Scientist: An arginine stands out on a loop of our target, a DUF2849 domain-containing protein from Gammaproteobacteria.

The target sequence is: MQQMIIANELRSGEVVFLSEEGNWVNNIDKATVALDIDQANKLLTLAQEAEHNNKVVGAELVEIEAQDKQRFPKDIREAIRVNGPTV

The starting minibinder, 92 residues long, is: PMRIAMFIIMFLYGVLKETKNEELKRTVKNLLNFFLSKPDSSFEGKDEQLLRVFKTLLNIFEEIDPSLDHRSIALEIAKKMGLKEIEEIVNQ

A model of the two together, with the target as the first chain:
């Protein structure tokens, strides 16, 4: 099972992913991937700290899948969040 | 239980309607997409956090588009919703 952290950056409102060193990136392919529950919990702790400090909102773990070497959230709601409506 | 979250959503719509700054329009649309994608239960018990988010958004929006009176927009909405706590924040 592969998981990563998704959130929305408060300054831009953009969807961001937690990367190495507690950095947030816009490219899902550069996100840190947790391969087990211990790694996932460590990422979630960092993300919750960033949310508490109002760097991001809606930080959560999402399960991902790979298709043609590209990453996608498995949950359709999270896929819409990542790809956005055409507003 | 969702009153602060609903206020933030209405504030975002108000800013989107009034701002001519394209960066702020994009930021506000992105934030609306987030808030509208979440079920009501995801905001329960988070009033203090959401109030801090609102204060932070005011500062960010004033930095991005200083020509718009964001506080007046927030105040008008807070009065219509009966949210005295937000009126006090805006008038500080």
């Amino acid at each position: 099972m592969q998981q990563m952290i998704i959130a929305n950056e408060l300054r831009s409102g953009e969807v961001v992913f937690l990367s190495e060193e507690g950095n947030w990136v816009n490219n899902i392919d550069k996100a840190t991937v947790a391969l087990d529950i211990d790694q996932a919990n460590k990422l979630l702790t960092l993300a919750q700290e960033a949310e508490h400090n109002n760097k991001v909102v809606g930080a959560e773990l999402v399960e991902i899948e790979a298709q043609d070497k590209q990453r996608f959230p498995k949950d359709i709601r999270e896929a819409i969040r990542v790809n956005g409506p055409t507003v | 239980p969702m009153r602060i979250a609903m206020f933030i959503i209405m504030f975002l719509y108000g800013v989107l309607k009034e701002t001519k700054n394209e960066e702020l329009k994009r930021t506000v649309k992105n934030l609306l997409n987030f808030f509208l994608s979440k079920p009501d239960s995801s905001f329960e018990g988070k009033d203090e956090q959401l109030l801090r988010v609102f204060k932070t958004l005011l500062n960010i929006f004033e930095e991005i588009d200083p020509s718009l009176d964001h506080r007046s927009i927030a105040l008008e909405i807070a009065k219509k919703m009966g949210l005295k706590e937000i009126e006090e924040i805006v008038n500080q």

How do they meet?

Colleague: Every structure and binding outcome here is computed, not measured. The binder's third helix meets that arginine, target Arg11, along with target Leu10, Glu51, Asn54 and Val57. Its second helix lies against target Ser12 and Gly13 and reaches target Arg81.

Scientist: Call the best binder so far the working design. If a mutant with p.Phe11Trp, p.Gln49Lys and p.Lys79Glu were built, would it beat the start?

Colleague: Yes, it is predicted to, and all three edits carry forward. Binder Gln49 hydrogen-bonds to target Glu51, whereas Lys49 rests against it and forms a salt bridge. Charge pairing plausibly helps, though the edits aren't separated. Binder positions 11 and 79 make no lasting contact before or after.

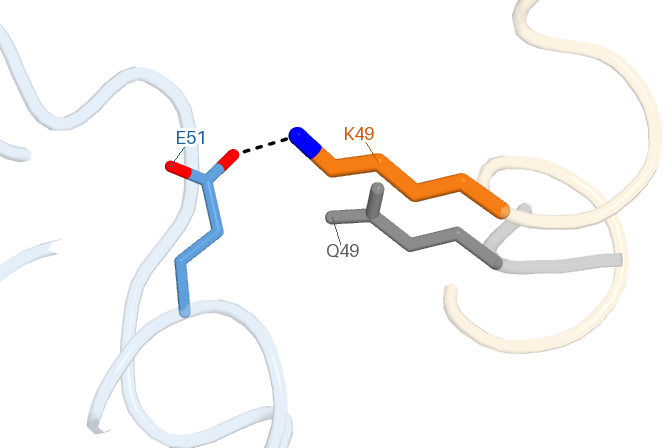
The edit p.Gln49Lys beside target Glu51, with the old side chain gray, the new one orange and the target blue. Dashes in these pictures mark polar contacts in a single prediction; the discussion ignores those that don't recur across predictions.

Scientist: With p.Thr27Gln and p.Phe34Ile, does it still hold on as well?

Colleague: No, its predicted hold is far weaker, with no reliable placement. In the working design, Thr27 touches target Ser12, and Phe34 nestles among target Asn8, Val57, Gly58 and Arg81. Isoleucine may be unable to replace that broad ring.

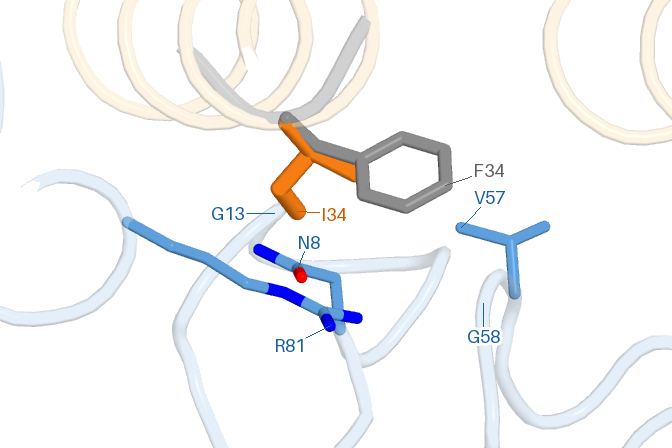
The edit p.Phe34Ile, overlaid on the earlier pose, near target Asn8, Val57 and Arg81.

Scientist: Would p.Ser37Gln, p.Lys38Glu and p.Glu63Val be a step backward?

Colleague: Yes, predicted binding worsens sharply, and the arrangement becomes uncertain. Binder Ser37 only grazes the target, but Lys38 forms salt bridges with target Glu60 and Glu78, as binder Glu63 does with target Arg11. The mutant would put an acid among acids and remove the arginine's partner.

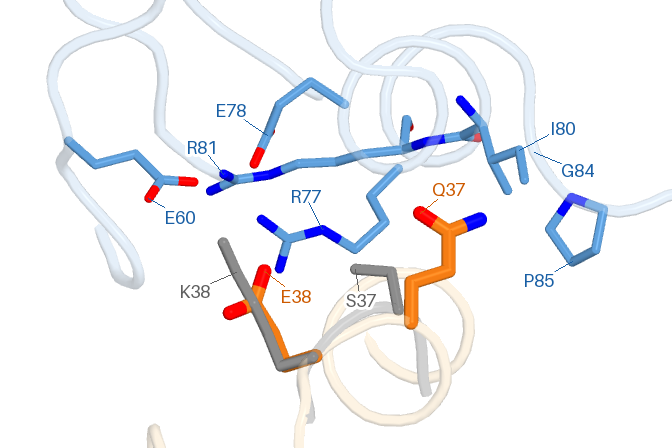
The edits p.Lys38Glu and p.Ser37Gln, overlaid on the earlier pose, near target Glu60, Glu78 and Arg81.

Scientist: Is a mutant with p.Arg26Lys, p.Leu36Glu and p.Thr56Ser predicted to be an improvement?

Colleague: No, roughly equal, so the working design stays. Binder Arg26 skims target Ser12, while Lys26 pairs with target Glu14. Binder Ser56 keeps threonine's hydrogen bond to target Asn54 but, lacking the methyl, loses touch with target Leu10. Gain and loss may cancel. Binder position 36 stays out of contact.

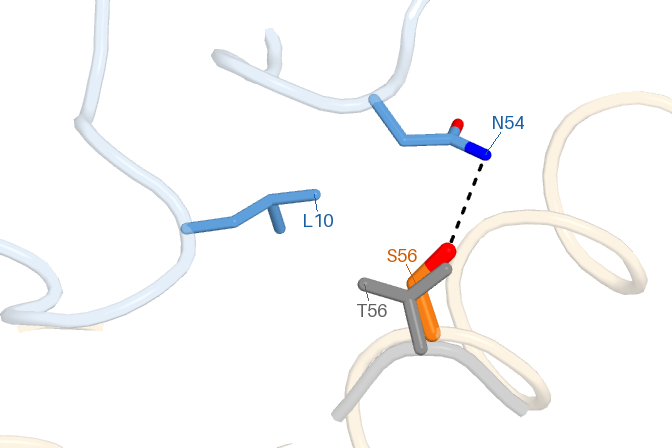
The edit p.Thr56Ser beside target Leu10 and Asn54.

Scientist: Which binds more tightly, the working design or a mutant with p.Asn30Leu, p.Leu57Phe and p.Glu63Lys?

Colleague: The working design, by a wide predicted margin; the mutant finds no convincing fit. Binder Asn30 hydrogen-bonds to the backbone of target Ser12, which leucine's side chain cannot do. Binder Leu57 already touches target Leu10, so a ring might crowd it, and binder Lys63 could repel target Arg11.

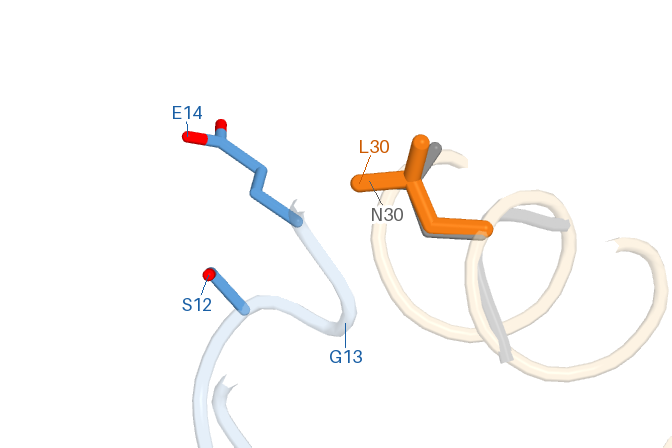
The edit p.Asn30Leu, overlaid on the earlier pose, near target Ser12, Gly13 and Glu14.

Scientist: Are p.Asn30Lys and p.Thr56Phe tolerated without loss of affinity?

Colleague: No, much predicted affinity is lost, and no dependable complex emerges. Both edits replace short polar side chains that hydrogen-bond to the target, at its Ser12 and Asn54 respectively. Lysine may be too long, and phenylalanine has no hydroxyl to offer.

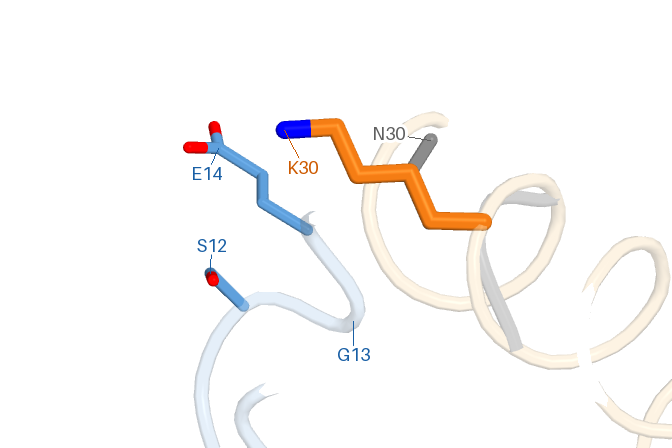
The edit p.Asn30Lys, overlaid on the earlier pose, near target Ser12, Gly13 and Glu14.

Scientist: Suppose a mutant with p.Asn33Asp and p.Ile64Lys were built. Would it beat the working design?

Colleague: Yes, the prediction favors it, and it becomes the working design. Binder Ile64 hardly reaches target Arg11, but Lys64 lies along it and hydrogen-bonds to its backbone. Lysine's long chain can deliver an amine to a backbone carbonyl, which may outweigh the like charges. Binder Asp33 gives up asparagine's faint contact with target Gly84 and Pro85.

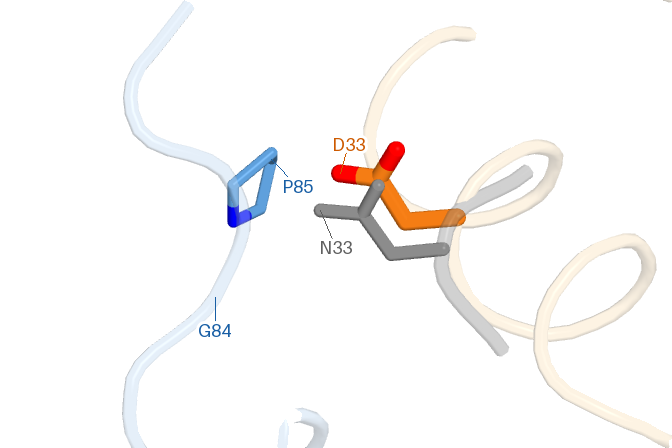
The edit p.Asn33Asp beside target Gly84 and Pro85.

Scientist: Does it hold on as well with p.Val53Phe, p.Thr56Tyr and p.Ile60Met?

Colleague: No, it is expected to hold far less well, and its position is unclear. Binder Val53 sits against target Val57, binder Thr56 bonds to target Asn54, and binder Ile60 covers target Leu10 and Arg11. Bulkier or longer side chains may push the third helix away.

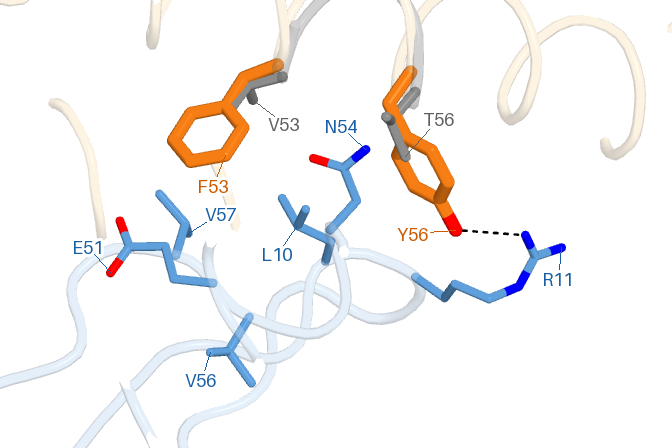
The edits p.Val53Phe and p.Thr56Tyr near target Leu10, Asn54 and Val57.

Scientist: Would p.Leu31Phe with p.Phe34Val set the binder back?

Colleague: Yes, modelled binding falls steeply, leaving no trustworthy pose. Binder Leu31 lies against target Gly13, where the absent side chain allows a close approach. A ring could obstruct that, while binder Val34 probably underfills the patch around target Val57 and Gly58.

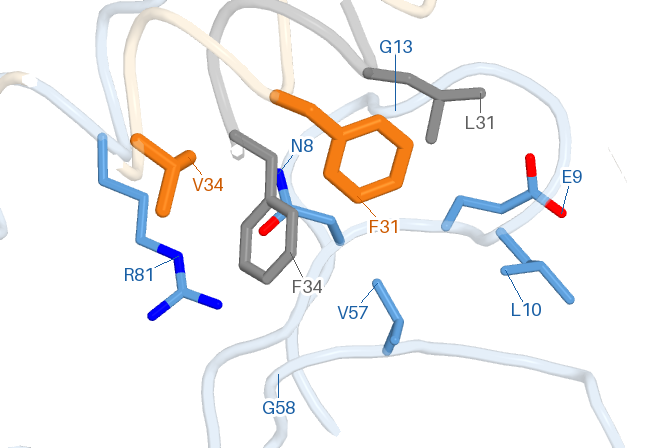
The edits p.Leu31Phe and p.Phe34Val near target Gly13, Val57 and Gly58.

Scientist: Are p.Arg26Ser and p.Ile60Phe predicted to improve things?

Colleague: No, they are a large step backward. Binder Ser26 loses a marginal contact with target Ser12. Binder Phe60 meets target Leu10 and Arg11 as isoleucine does, but binder Lys64 loses its hydrogen bond to that arginine's backbone. Perhaps the ring disturbs its neighbor along the helix.

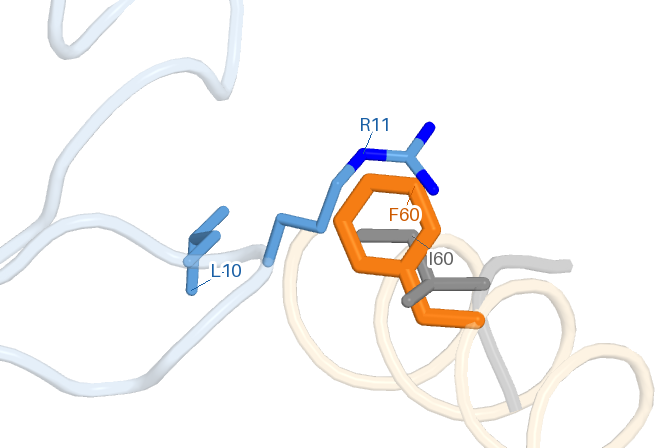
The edit p.Ile60Phe beside target Leu10 and Arg11.

Scientist: Compare a mutant carrying p.Phe34Gln and p.Ser37Asp with the working design. Which binds more tightly?

Colleague: The working design is predicted to, by far. Binder Ser37 merely brushes target Arg77, so losing the ring beside target Val57 and Arg81 seems the likelier cause, but the mutant has no reliable pose to confirm that.

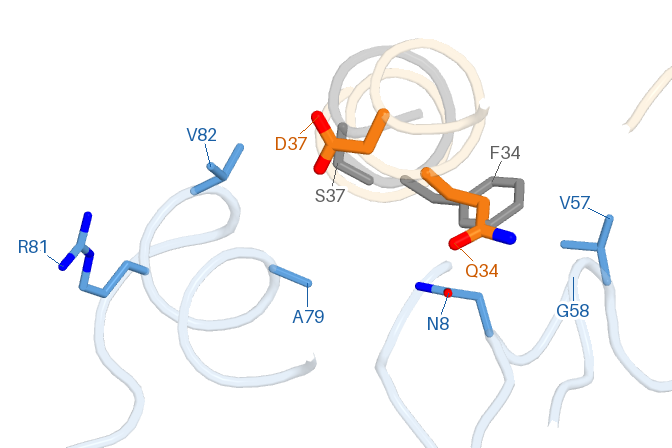
The edits p.Phe34Gln and p.Ser37Asp near target Asn8, Val57 and Arg81.

Scientist: Can the binder tolerate p.Asn30Thr, p.Thr56Ser and p.Lys64Trp?

Colleague: No, computed affinity drops greatly, and the complex is unresolved. Binder Ser56 appears in an earlier, neutral mutant, so suspicion falls on replacing Asn30 and Lys64, which hydrogen-bond to the backbone of target Ser12 and Arg11.

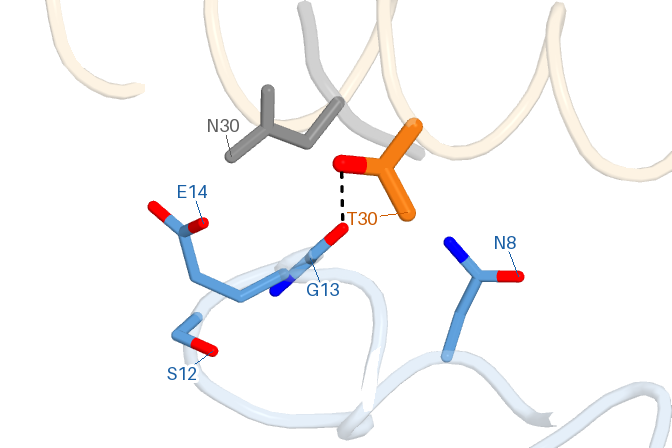
The edit p.Asn30Thr beside target Asn8, Ser12 and Gly13.

Scientist: If built, would a mutant with p.Asn30His and p.Leu31Lys outdo the working design?

Colleague: Probably not; it is predicted to fall far short, without a clear docking position. Both original residues lie against target Gly13. Histidine may misalign the bond to target Ser12, and lysine would bring a charge into a close, nonpolar contact.

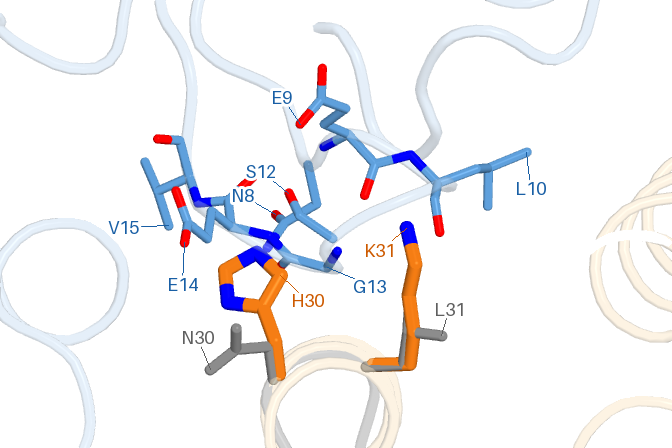
The edits p.Asn30His and p.Leu31Lys, overlaid on the earlier pose, near target Ser12 and Gly13.

Scientist: With p.Met6Ile and p.Asp33Asn, does it hold on as before?

Colleague: Yes, about as well in the prediction, and neither edit is kept. Binder position 6 remains out of contact. The restored Asn33 picks up target Pro85 and binder Asn30 gains target Glu14, while binder Val53 loses target Val57. This neutral reversal hints that binder Lys64, more than Asp33, explains their earlier joint gain.

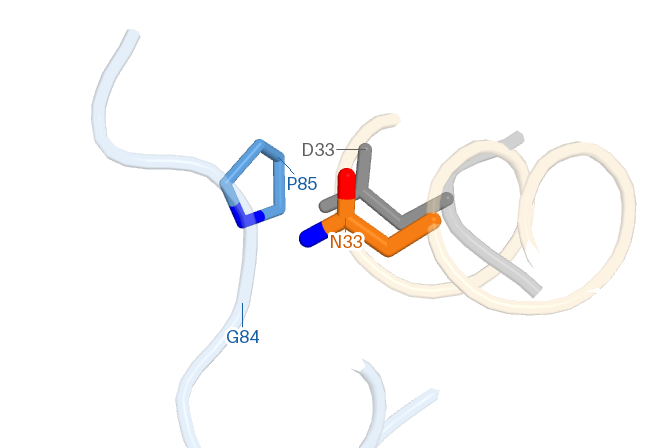
The edit p.Asp33Asn beside target Gly84 and Pro85.

Scientist: Would p.Asn30Thr with p.Glu63Gln be a step backward?

Colleague: Yes, a large predicted one, with no credible bound arrangement. Threonine may be too short to reach the backbone of target Ser12, and glutamine lacks the charge for a salt bridge with target Arg11. Staying polar is apparently not enough.

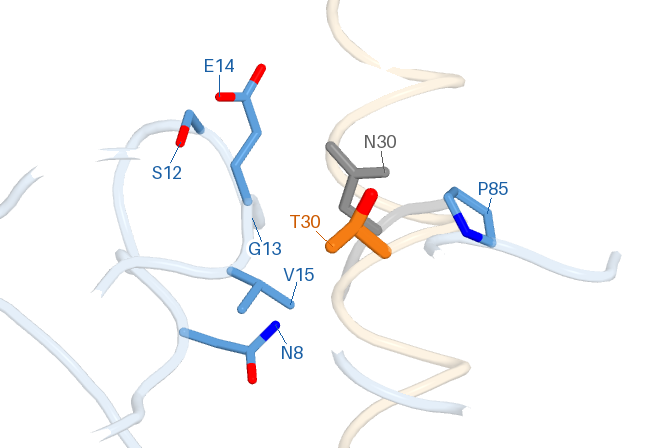
The edit p.Asn30Thr beside target Ser12, Gly13 and Glu14.

Scientist: Is a mutant with p.Met2Tyr, p.Glu18Lys and p.Ser42Ala expected to be an improvement?

Colleague: No, about equal, so the working design stands. None of these positions contacts the target consistently in either form, which probably explains it.

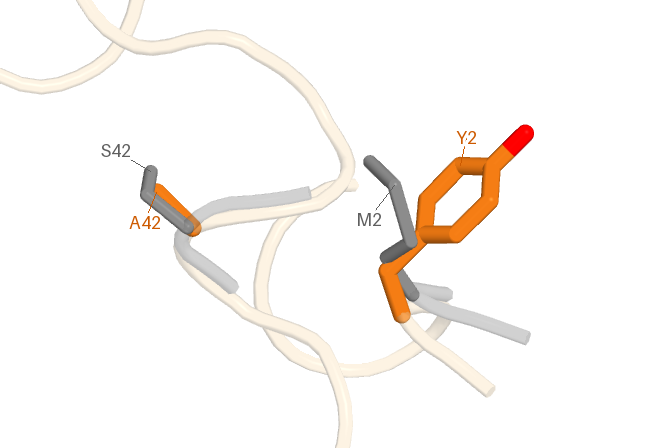
The edits p.Met2Tyr and p.Ser42Ala, with no target residue close enough to draw.

Scientist: Between the working design and a mutant with p.Thr27His and p.Phe34Trp, which binds more tightly?

Colleague: The working design, by a large computed margin. Yet binder His27 keeps threonine's contact with target Ser12 and adds hydrogen bonds to the backbone of target Leu10, Arg11 and Gly13. Binder Trp34 retains phenylalanine's partners. Binder Ile60 does lose target Leu10, but the contacts don't readily explain so large a drop.

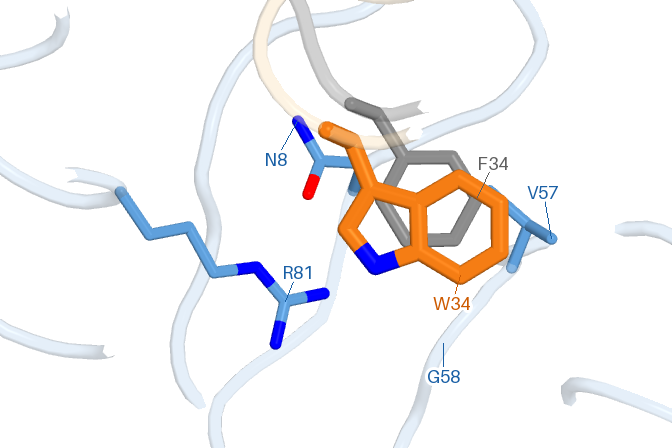
The edit p.Phe34Trp among target Asn8, Val57, Gly58 and Arg81.

Scientist: Are p.Ile60Ser and p.Glu63Val tolerated?

Colleague: No, predicted affinity falls heavily. Binder Ser60 loses the packing against target Leu10 and Arg11, binder Val63 loses the salt bridge to that arginine, and binder Val53 parts from target Val57. The third helix seems to loosen.

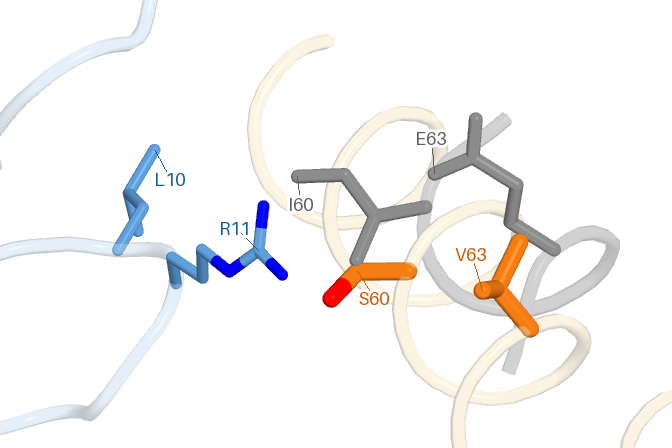
The edits p.Ile60Ser and p.Glu63Val beside target Leu10 and Arg11.

Scientist: Assuming a mutant with p.Thr27Trp, p.Pro39Asp and p.Lys64Glu were built, would it beat the working design?

Colleague: Probably not; predicted binding is far worse, and its placement is doubtful. Tryptophan may crowd target Ser12 where threonine fits, and aspartate replaces a proline resting on target Arg77. Glutamate also cannot donate lysine's hydrogen bond to the backbone of target Arg11.

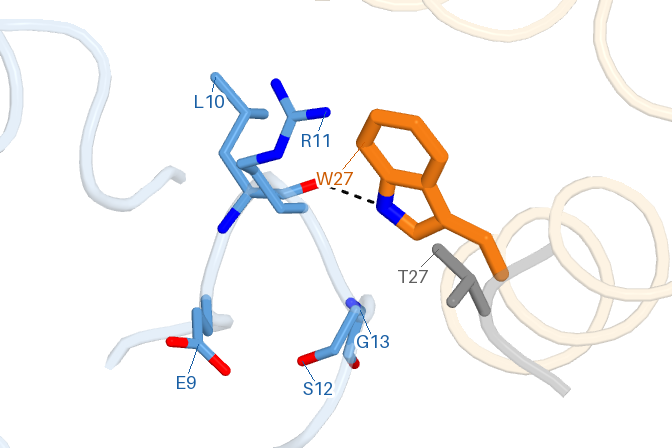
The edit p.Thr27Trp beside target Arg11, Ser12 and Gly13.

Scientist: Which design comes out best?

Colleague: The one carrying p.Phe11Trp, p.Asn33Asp, p.Gln49Lys, p.Ile64Lys and p.Lys79Glu. It is predicted to bind far better than the start, with a confidently modelled interface.

Its sequence is: PMRIAMFIIMWLYGVLKETKNEELKRTVKNLLDFFLSKPDSSFEGKDEKLLRVFKTLLNIFEEKDPSLDHRSIALEIAEKMGLKEIEEIVNQ

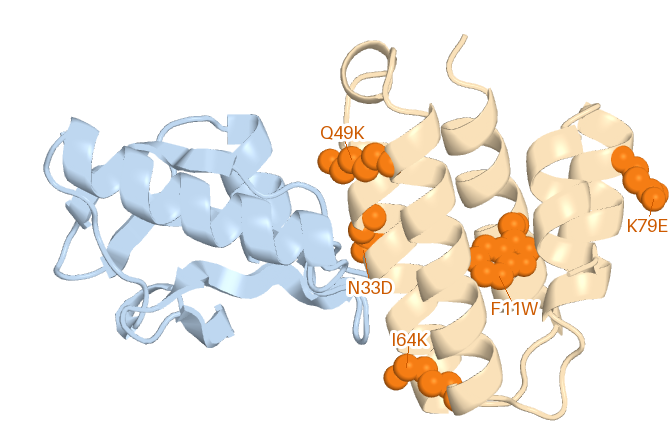
The final complex, with the target pale blue, the binder pale orange and side chains that differ from the start as orange spheres.

Scientist: So what does this target want from a binder?

Colleague: The predictions favor hydrogen bonds to its loop backbone, from binder Asn30 to target Ser12 and from binder Lys64 to target Arg11. They favor closely sized nonpolar side chains: binder Phe34 among target Asn8, Val57, Gly58 and Arg81, supported by binder Leu31, Val53, Leu57 and Ile60. Small hydroxyl-bearing residues suit binder positions 27 and 56. Around these, they favor complementary charges: binder Lys38 for target Glu60 and Glu78, binder Lys49 for target Glu51, and binder Glu63 for target Arg11.

Because the edits come in groups, each position's role is an inference. Still, the predictions argue against replacing binder Asn30 or Phe34, adding bulk where the helices already fit, shrinking Ile60 to a polar residue, or removing or reversing those paired charges.